# Side-chain replacements in a minibinder against a nuclear transport factor 2 family protein

Target, a bacterial nuclear transport factor 2 family protein: MKTLSILLFSLIAFNVFAQKGTVQEKQSFDEYKEVAKALQPYIESAKTGDGKLSRSAFYAHAHVVGSVNGEVYNVTADQFEDIVSEGGPSKNVEHHIAWIDISGPAAAAKVEFYDWGGFRFTDFFVLYKENGKWKISGKVYNSHANN

Starting design, an 82-residue minibinder: EVDEDDENGEDDEDDEDDGDYDAEERQQKMMLAIARVPKGVRKRQLKKLKAAKTPEEKEAIMQRAQEIAIRRNRRLQKAAAQ

The target site has a hydrophobic patch formed by strand residues V68, Y73, F119, F121 and Y141, a loop that offers backbone hydrogen bonds at G117 and G118, and the acidic residues E71, E86 and D115. Helix 2 of the binder supplies most of the starting interface, with help from the following loop and helices 3 and 4.

All structures and binding outcomes here are computed, not measured. Each round makes its replacements in the best design so far.

## Contacts with the glycine loop and acidic residues

Round 1 combines Q27I and A80Y. Binder Q27, in helix 2, hydrogen bonds to the backbone of target G117, G118 and A145 and rests against G118 and F119. Binder A80, in helix 4, has no steady contact. The prediction is a large loss of binding. The variant cannot be placed reliably on the target. Losing polar contacts at position 27 is a plausible cause, but this round does not separate the replacements.

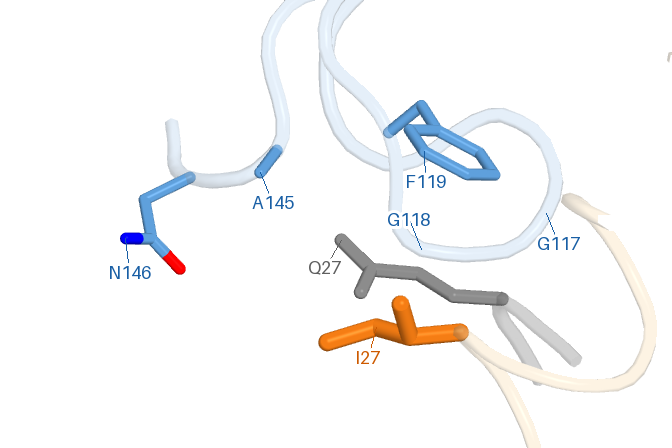
Q27I is laid onto the earlier pose near target G117, G118, F119 and A145, with the old side chain gray, the new one orange and target residues blue. In every panel, a dashed line is a polar contact in that particular model; the text follows the consensus of the predictions, so the two can differ.

Round 2 makes R26Y and A33L in helix 2, where R26 forms a salt bridge with target D115 and A33 touches target E86. With both in the binder, predicted affinity falls sharply. No dependable bound structure emerges. Tyrosine cannot keep the salt bridge, which may matter, although either replacement could be responsible.

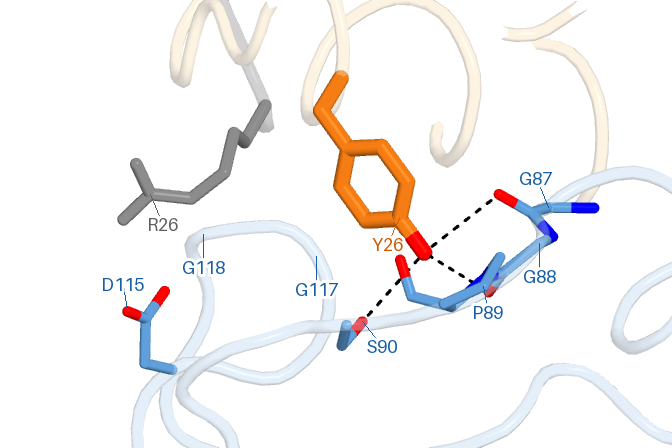
R26Y is shown with target residues including D115, G117 and G118.

Round 3 tests Q27L alone, replacing the glutamine that hydrogen bonds to the target's loop backbone. In this variant, modelled binding is far weaker than in the best design so far, and the binder's placement is uncertain. Leucine is close to glutamine in size but has no side-chain hydrogen-bond donor, so the target's backbone here probably needs a polar partner.

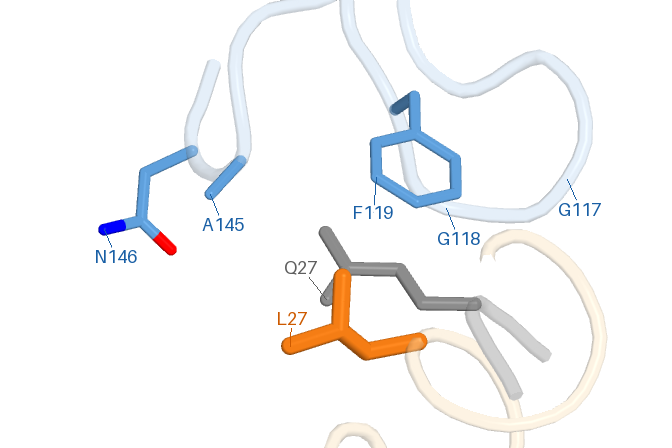
Q27L is laid onto the earlier pose beside target G117, G118, F119 and A145.

Round 4 pairs R42N with I70D. Binder R42, in helix 3, forms a salt bridge with target E86, while binder I70, in helix 4, has no steady partner. The pair is predicted to impair binding severely. It yields no reliable pose. Removing a positive charge and adding a negative one may suit this acidic site poorly, but the share of each is unknown.

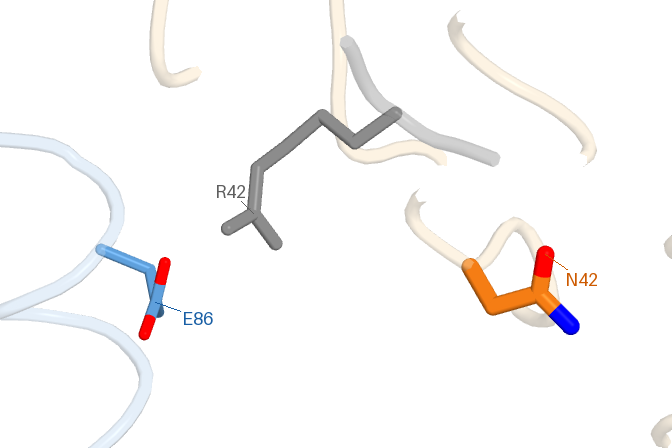
R42N is laid onto the earlier pose beside target E86.

## The hydrophobic patch and its surroundings

Round 5 makes I34M in helix 2, where the isoleucine lies against target V68 and Y73. The computed result is reduced binding. Methionine keeps both partners and also reaches target Y141, so the contacts alone do not explain the loss. A rigid, branched side chain may fit this patch better than a flexible one.

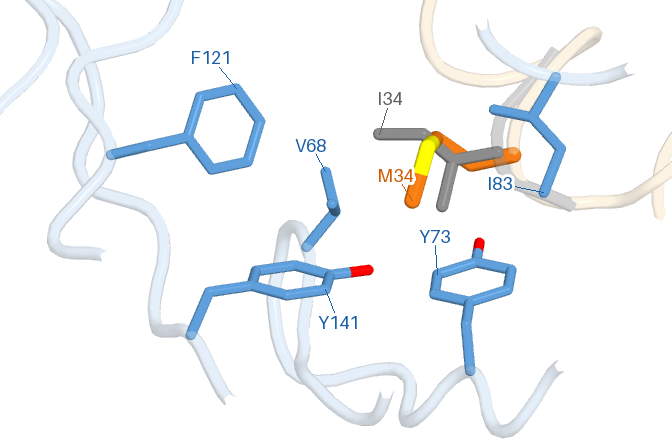
I34M is shown among target V68, Y73, I83, F121 and Y141.

Round 6 introduces D6E in helix 1 and E67R in helix 4, at positions without steady target contacts. When these enter the binder, predicted affinity holds about level. Neither new residue engages the target. Binder Q66 loses its hydrogen bond to target Y73, which suggests that this bond contributes little. The replacements are not kept.

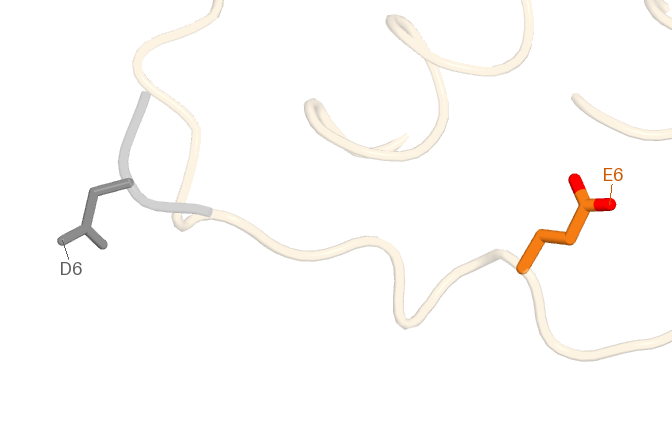
D6E is shown with the old binder laid onto the new pose and no target residue close enough to draw.

Round 7 tests I34K, again replacing the isoleucine that meets target V68 and Y73. The modelled association is far weaker than in the best design so far, with no trustworthy pose. The likely reason is the cost of pressing a charged amine against a hydrophobic surface.

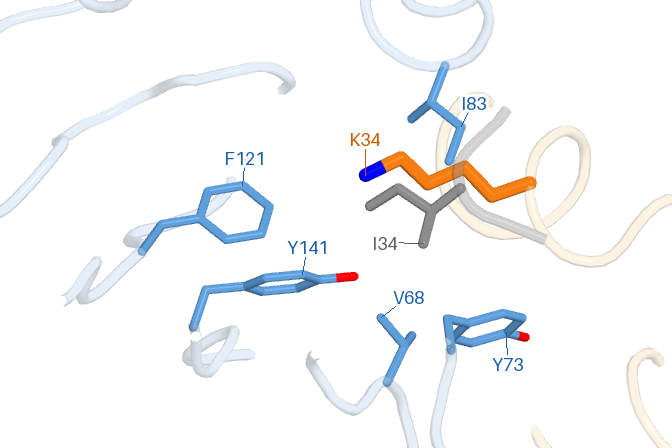
I34K is shown with target V68, Y73, I83, F121 and Y141.

Round 8 makes Q66K in helix 4, where the glutamine hydrogen bonds to target Y73. This replacement is predicted to improve binding. The lysine instead lies against target E71 and forms a salt bridge with it, so a dispensable hydrogen bond appears to give way to a more useful charge pair. Q66K is carried forward.

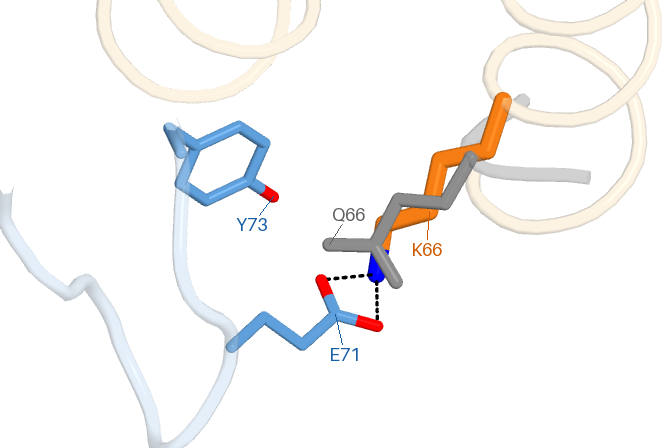
Q66K is shown with target E71 and Y73.

## Contacts with the target helix

Round 9 combines K29R and K39R. Binder K29, in helix 2, only grazes target E86 and G87, while binder K39, in helix 3, rests on E86. The prediction is essentially unchanged binding. R29 has no steady contact, and R39 forms a salt bridge with target E86. Both replacements conserve charge, which may explain the similar result. Neither is kept.

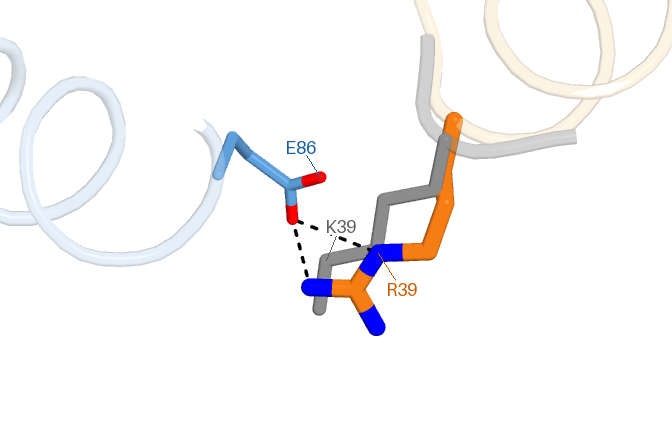
K39R is shown beside target E86.

Round 10 makes K39L, replacing the same lysine next to target E86. With leucine in place, predicted affinity drops steeply, and the complex has no well-defined arrangement. Since arginine appears tolerated here, the position probably needs a positive charge near the glutamate.

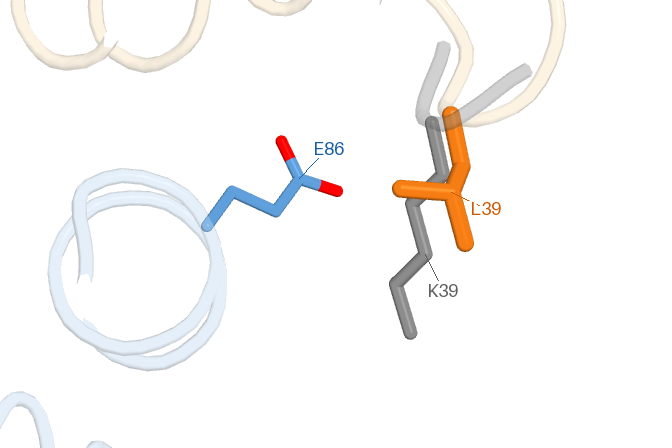
K39L is shown beside target E86.

Round 11 tests R36I in the loop after helix 2, where the arginine lies along target Q79 and I83. In this variant, modelled binding is weaker than in the best design so far. Isoleucine touches the same residues, leaving the contacts uninformative. Arginine's reach, or its charge near an acidic surface, may be what is missing.

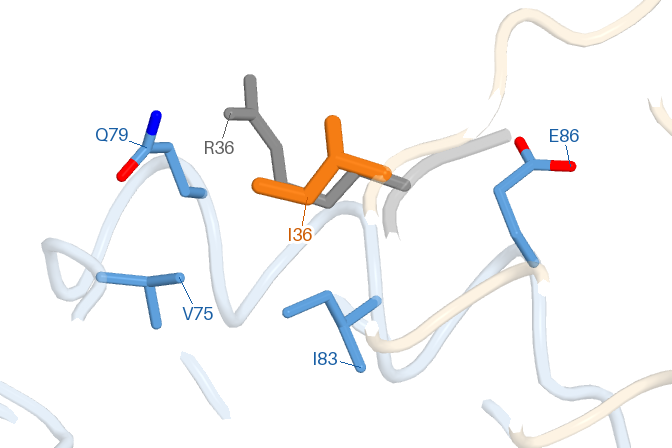
R36I is shown with target V75, Q79, I83 and E86.

## The face of helix 2 and the helix 4 flank

Round 12 makes M31N in helix 2, where methionine covers target V68 and F119. The replacement is expected to weaken binding greatly. The binder no longer settles into a reliable pose. Asparagine is shorter and polar, and probably cannot cover these hydrophobic side chains.

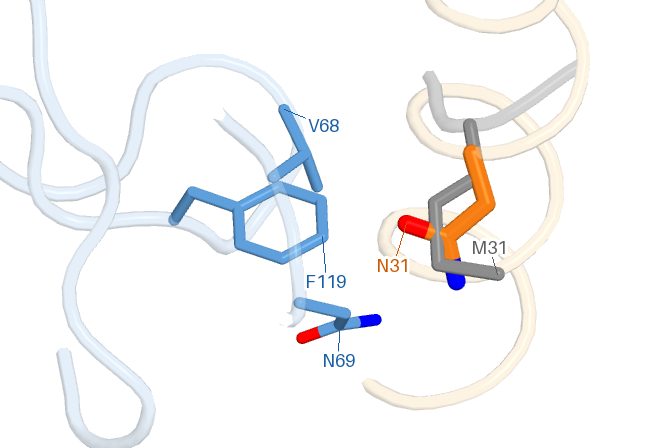
M31N is laid onto the earlier pose near target V68, N69 and F119.

Round 13 pairs A33L with I70K. Binder A33 touches target E86, and binder I70 has no steady contact. The computed result is enhanced binding. L33 spans target E86 and G87, and K70 forms a salt bridge with target E71, while binder R42 stops packing against E86. Fuller packing, the added charge pair or both could account for the gain. Both replacements are carried forward. The tolerance of A33L here also points to R26Y as the likelier problem in round 2.

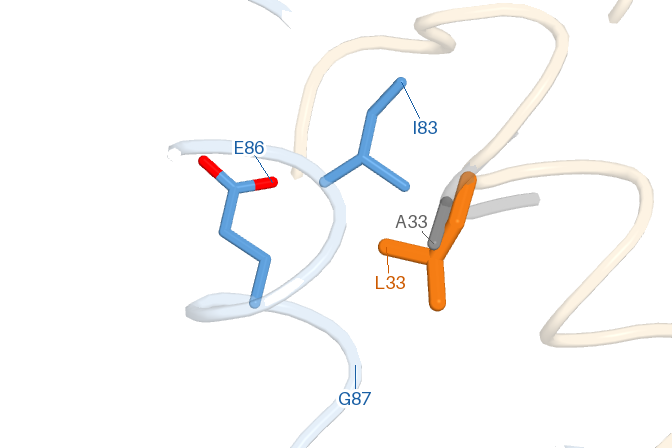
A33L is shown with target I83, E86 and G87.

Round 14 combines L33F with the reversion K66Q. Binder L33 sits against target E86 and G87, and binder K66 forms a salt bridge with target E71. When both are replaced, predicted affinity falls a long way. The pose shifts, F33 keeps leucine's partners, and Q66 merely brushes target Y73. The bulky ring and the lost salt bridge may each contribute.

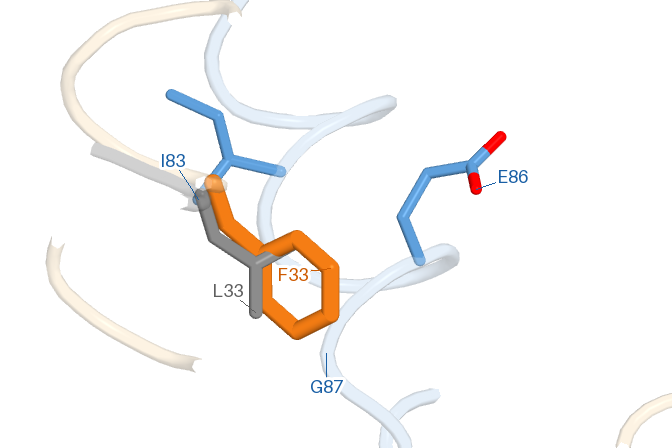
L33F is shown with target I83, E86 and G87.

Round 15 makes I34M and A35G in helix 2. Binder I34 now contacts target V68, Y73 and F121, and binder A35 contacts Y73. The modelled association is far weaker than in the best design so far. M34 keeps target Y73 but trades V68 and F121 for F80, I83 and Y141, and G35 scarcely reaches Y73. Binder M31 gains contact with target N69, while binder Q27 loses its hydrogen bond to target A145. Methionine may seat the helix differently, and glycine may loosen it.

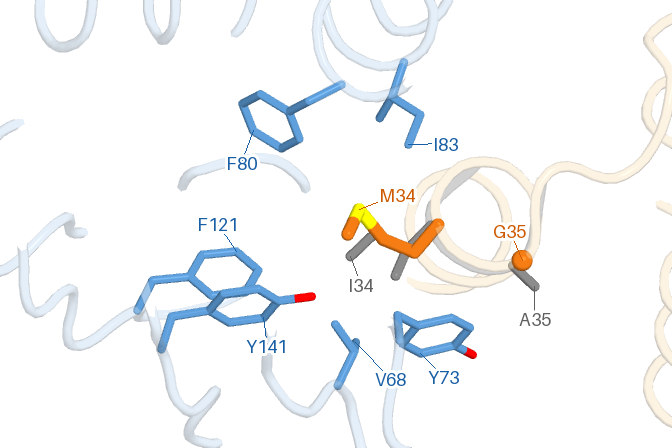
I34M and A35G are shown with target V68, Y73, F80, I83, F121 and Y141.

Round 16 isolates I34M, replacing the isoleucine against target V68, Y73 and F121 while leaving binder A35 intact. It is predicted to impair binding severely, and no credible pose results. Methionine is therefore enough to produce a large loss without the glycine. Together with round 5, this suggests that the patch is selective for shape as well as hydrophobicity.

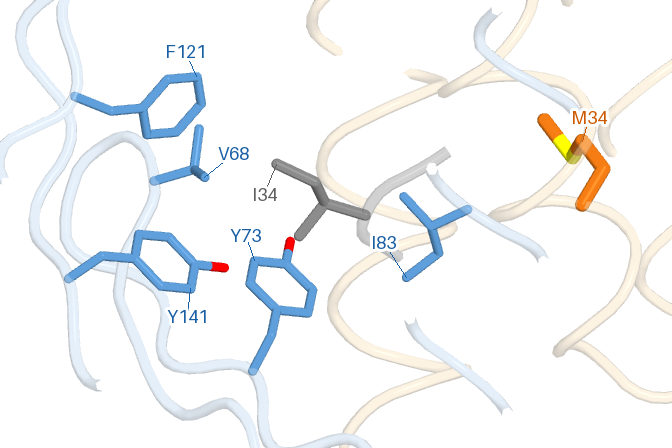
I34M is laid onto the earlier pose among target V68, Y73, I83, F121 and Y141.

Round 17 isolates L33F, at the leucine that meets target E86 and G87. The prediction is reduced binding. Phenylalanine has the same partners, so the contacts offer no explanation, although its ring may be too bulky for the surface of the target helix. The loss is smaller than in round 14, implying that K66Q adds to the damage there.

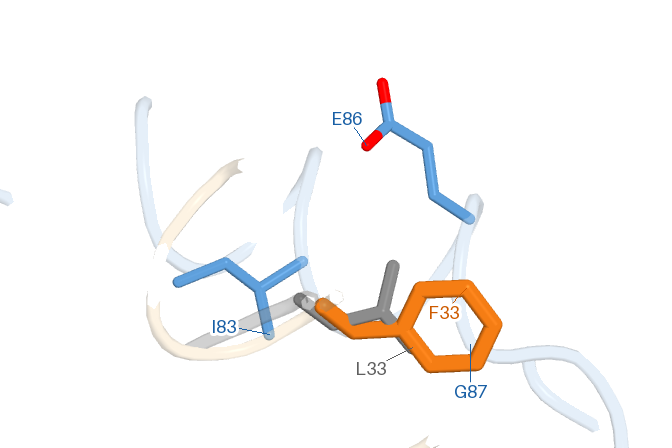
L33F is shown beside target I83, E86 and G87.

## Across the site, from the glycine loop to the strands

Round 18 combines Q27R and R42L. Binder Q27 hydrogen bonds to the backbone of target G117, G118 and A145, and binder R42 forms a salt bridge with target E86. With these replacements, predicted affinity rises. R27 preserves glutamine's hydrogen bonds and packing and also presses against target A145, while L42 has no steady contact.

Elsewhere, binder K70 gains packing against target E71, and binder N73 hydrogen bonds to target E71 and the backbone of V72. Binder M31 leaves target F119, binder L33 leaves target G87, and binder K66 loses its salt bridge. Arginine plausibly suits position 27 because it offers the donors that isoleucine and leucine lack, but the gain cannot be assigned to either replacement alone. Both are carried forward.

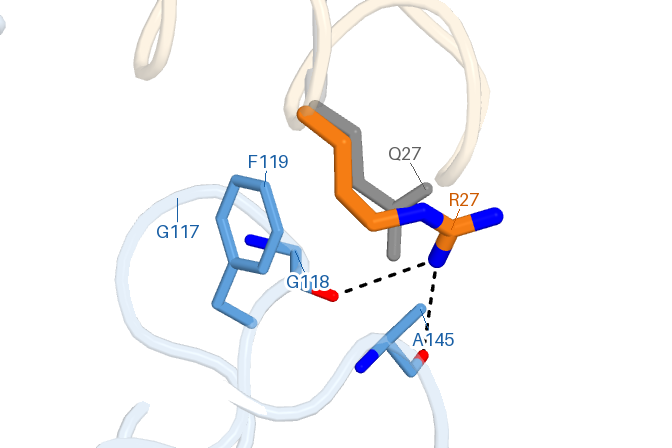
Q27R is shown with target G117, G118, F119 and A145.

Round 19 tests I34W at the isoleucine seated on target V68, Y73 and F121. In this variant, modelled binding is far weaker than in the best design so far. Tryptophan loses target F121 but touches V64, V68, Y73, F80, I83 and Y141. Binder M31 moves from target V68 to F119. At target E71, binder K66 regains its salt bridge, while K70 loses its packing and N73 its hydrogen bond. The large ring probably disturbs the neighboring interactions, despite its own wider reach.

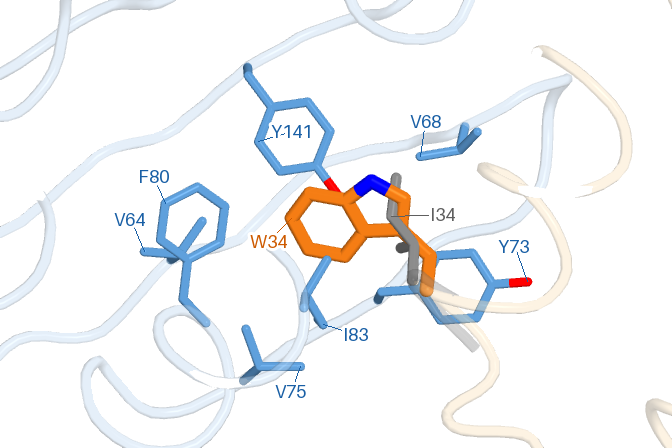
I34W is shown among target V64, V68, Y73, V75, F80, I83 and Y141.

## The whole interface

The best design overall comes from round 18 and carries Q27R, A33L, R42L, Q66K and I70K. Its predicted binding is far better than that of the starting design, and its interface is modelled with confidence.

Its sequence: EVDEDDENGEDDEDDEDDGDYDAEERRQKMMLLIARVPKGVLKRQLKKLKAAKTPEEKEAIMQRAKEIAKRRNRRLQKAAAQ

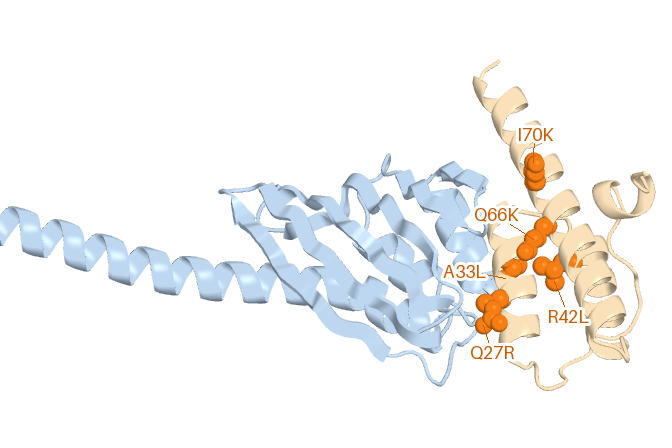
The whole final complex is shown with the target pale blue, the binder pale orange and the side chains that differ from the start as orange spheres.

The predictions favor a binder whose helix 2 presents a closely fitted hydrophobic face. Binder M30 lies on target W116, G117 and F119, binder M31 on target V68, and binder I34 and A35 on target Y73, with I34 also reaching V68 and F121. Isoleucine is preferred at position 34 over methionine, lysine and tryptophan. Methionine is preferred over asparagine at 31, and leucine over phenylalanine at 33.

Around this face, the predictions favor long polar and positive side chains. Position 27 suits a hydrogen-bond donor, glutamine or arginine, against the target's loop backbone. Binder R26 pairs with target D115, binder R36 lies along target V75, Q79 and I83, and lysine or arginine at 39 meets target E86. On helix 4, lysine is preferred over glutamine at 66, and K70, N73 and R74 gather around target E71, while binder N73 and Q77 hydrogen bond to the backbone of target V72. Not every salt bridge is needed, since the best design does without the one from position 42.

On these predictions, the changes to avoid are aliphatic residues at binder positions 27, 36 and 39, a short polar residue at 31, an aromatic ring at 33, and added charge, flexibility or bulk at 34, even when the new side chain touches more of the target.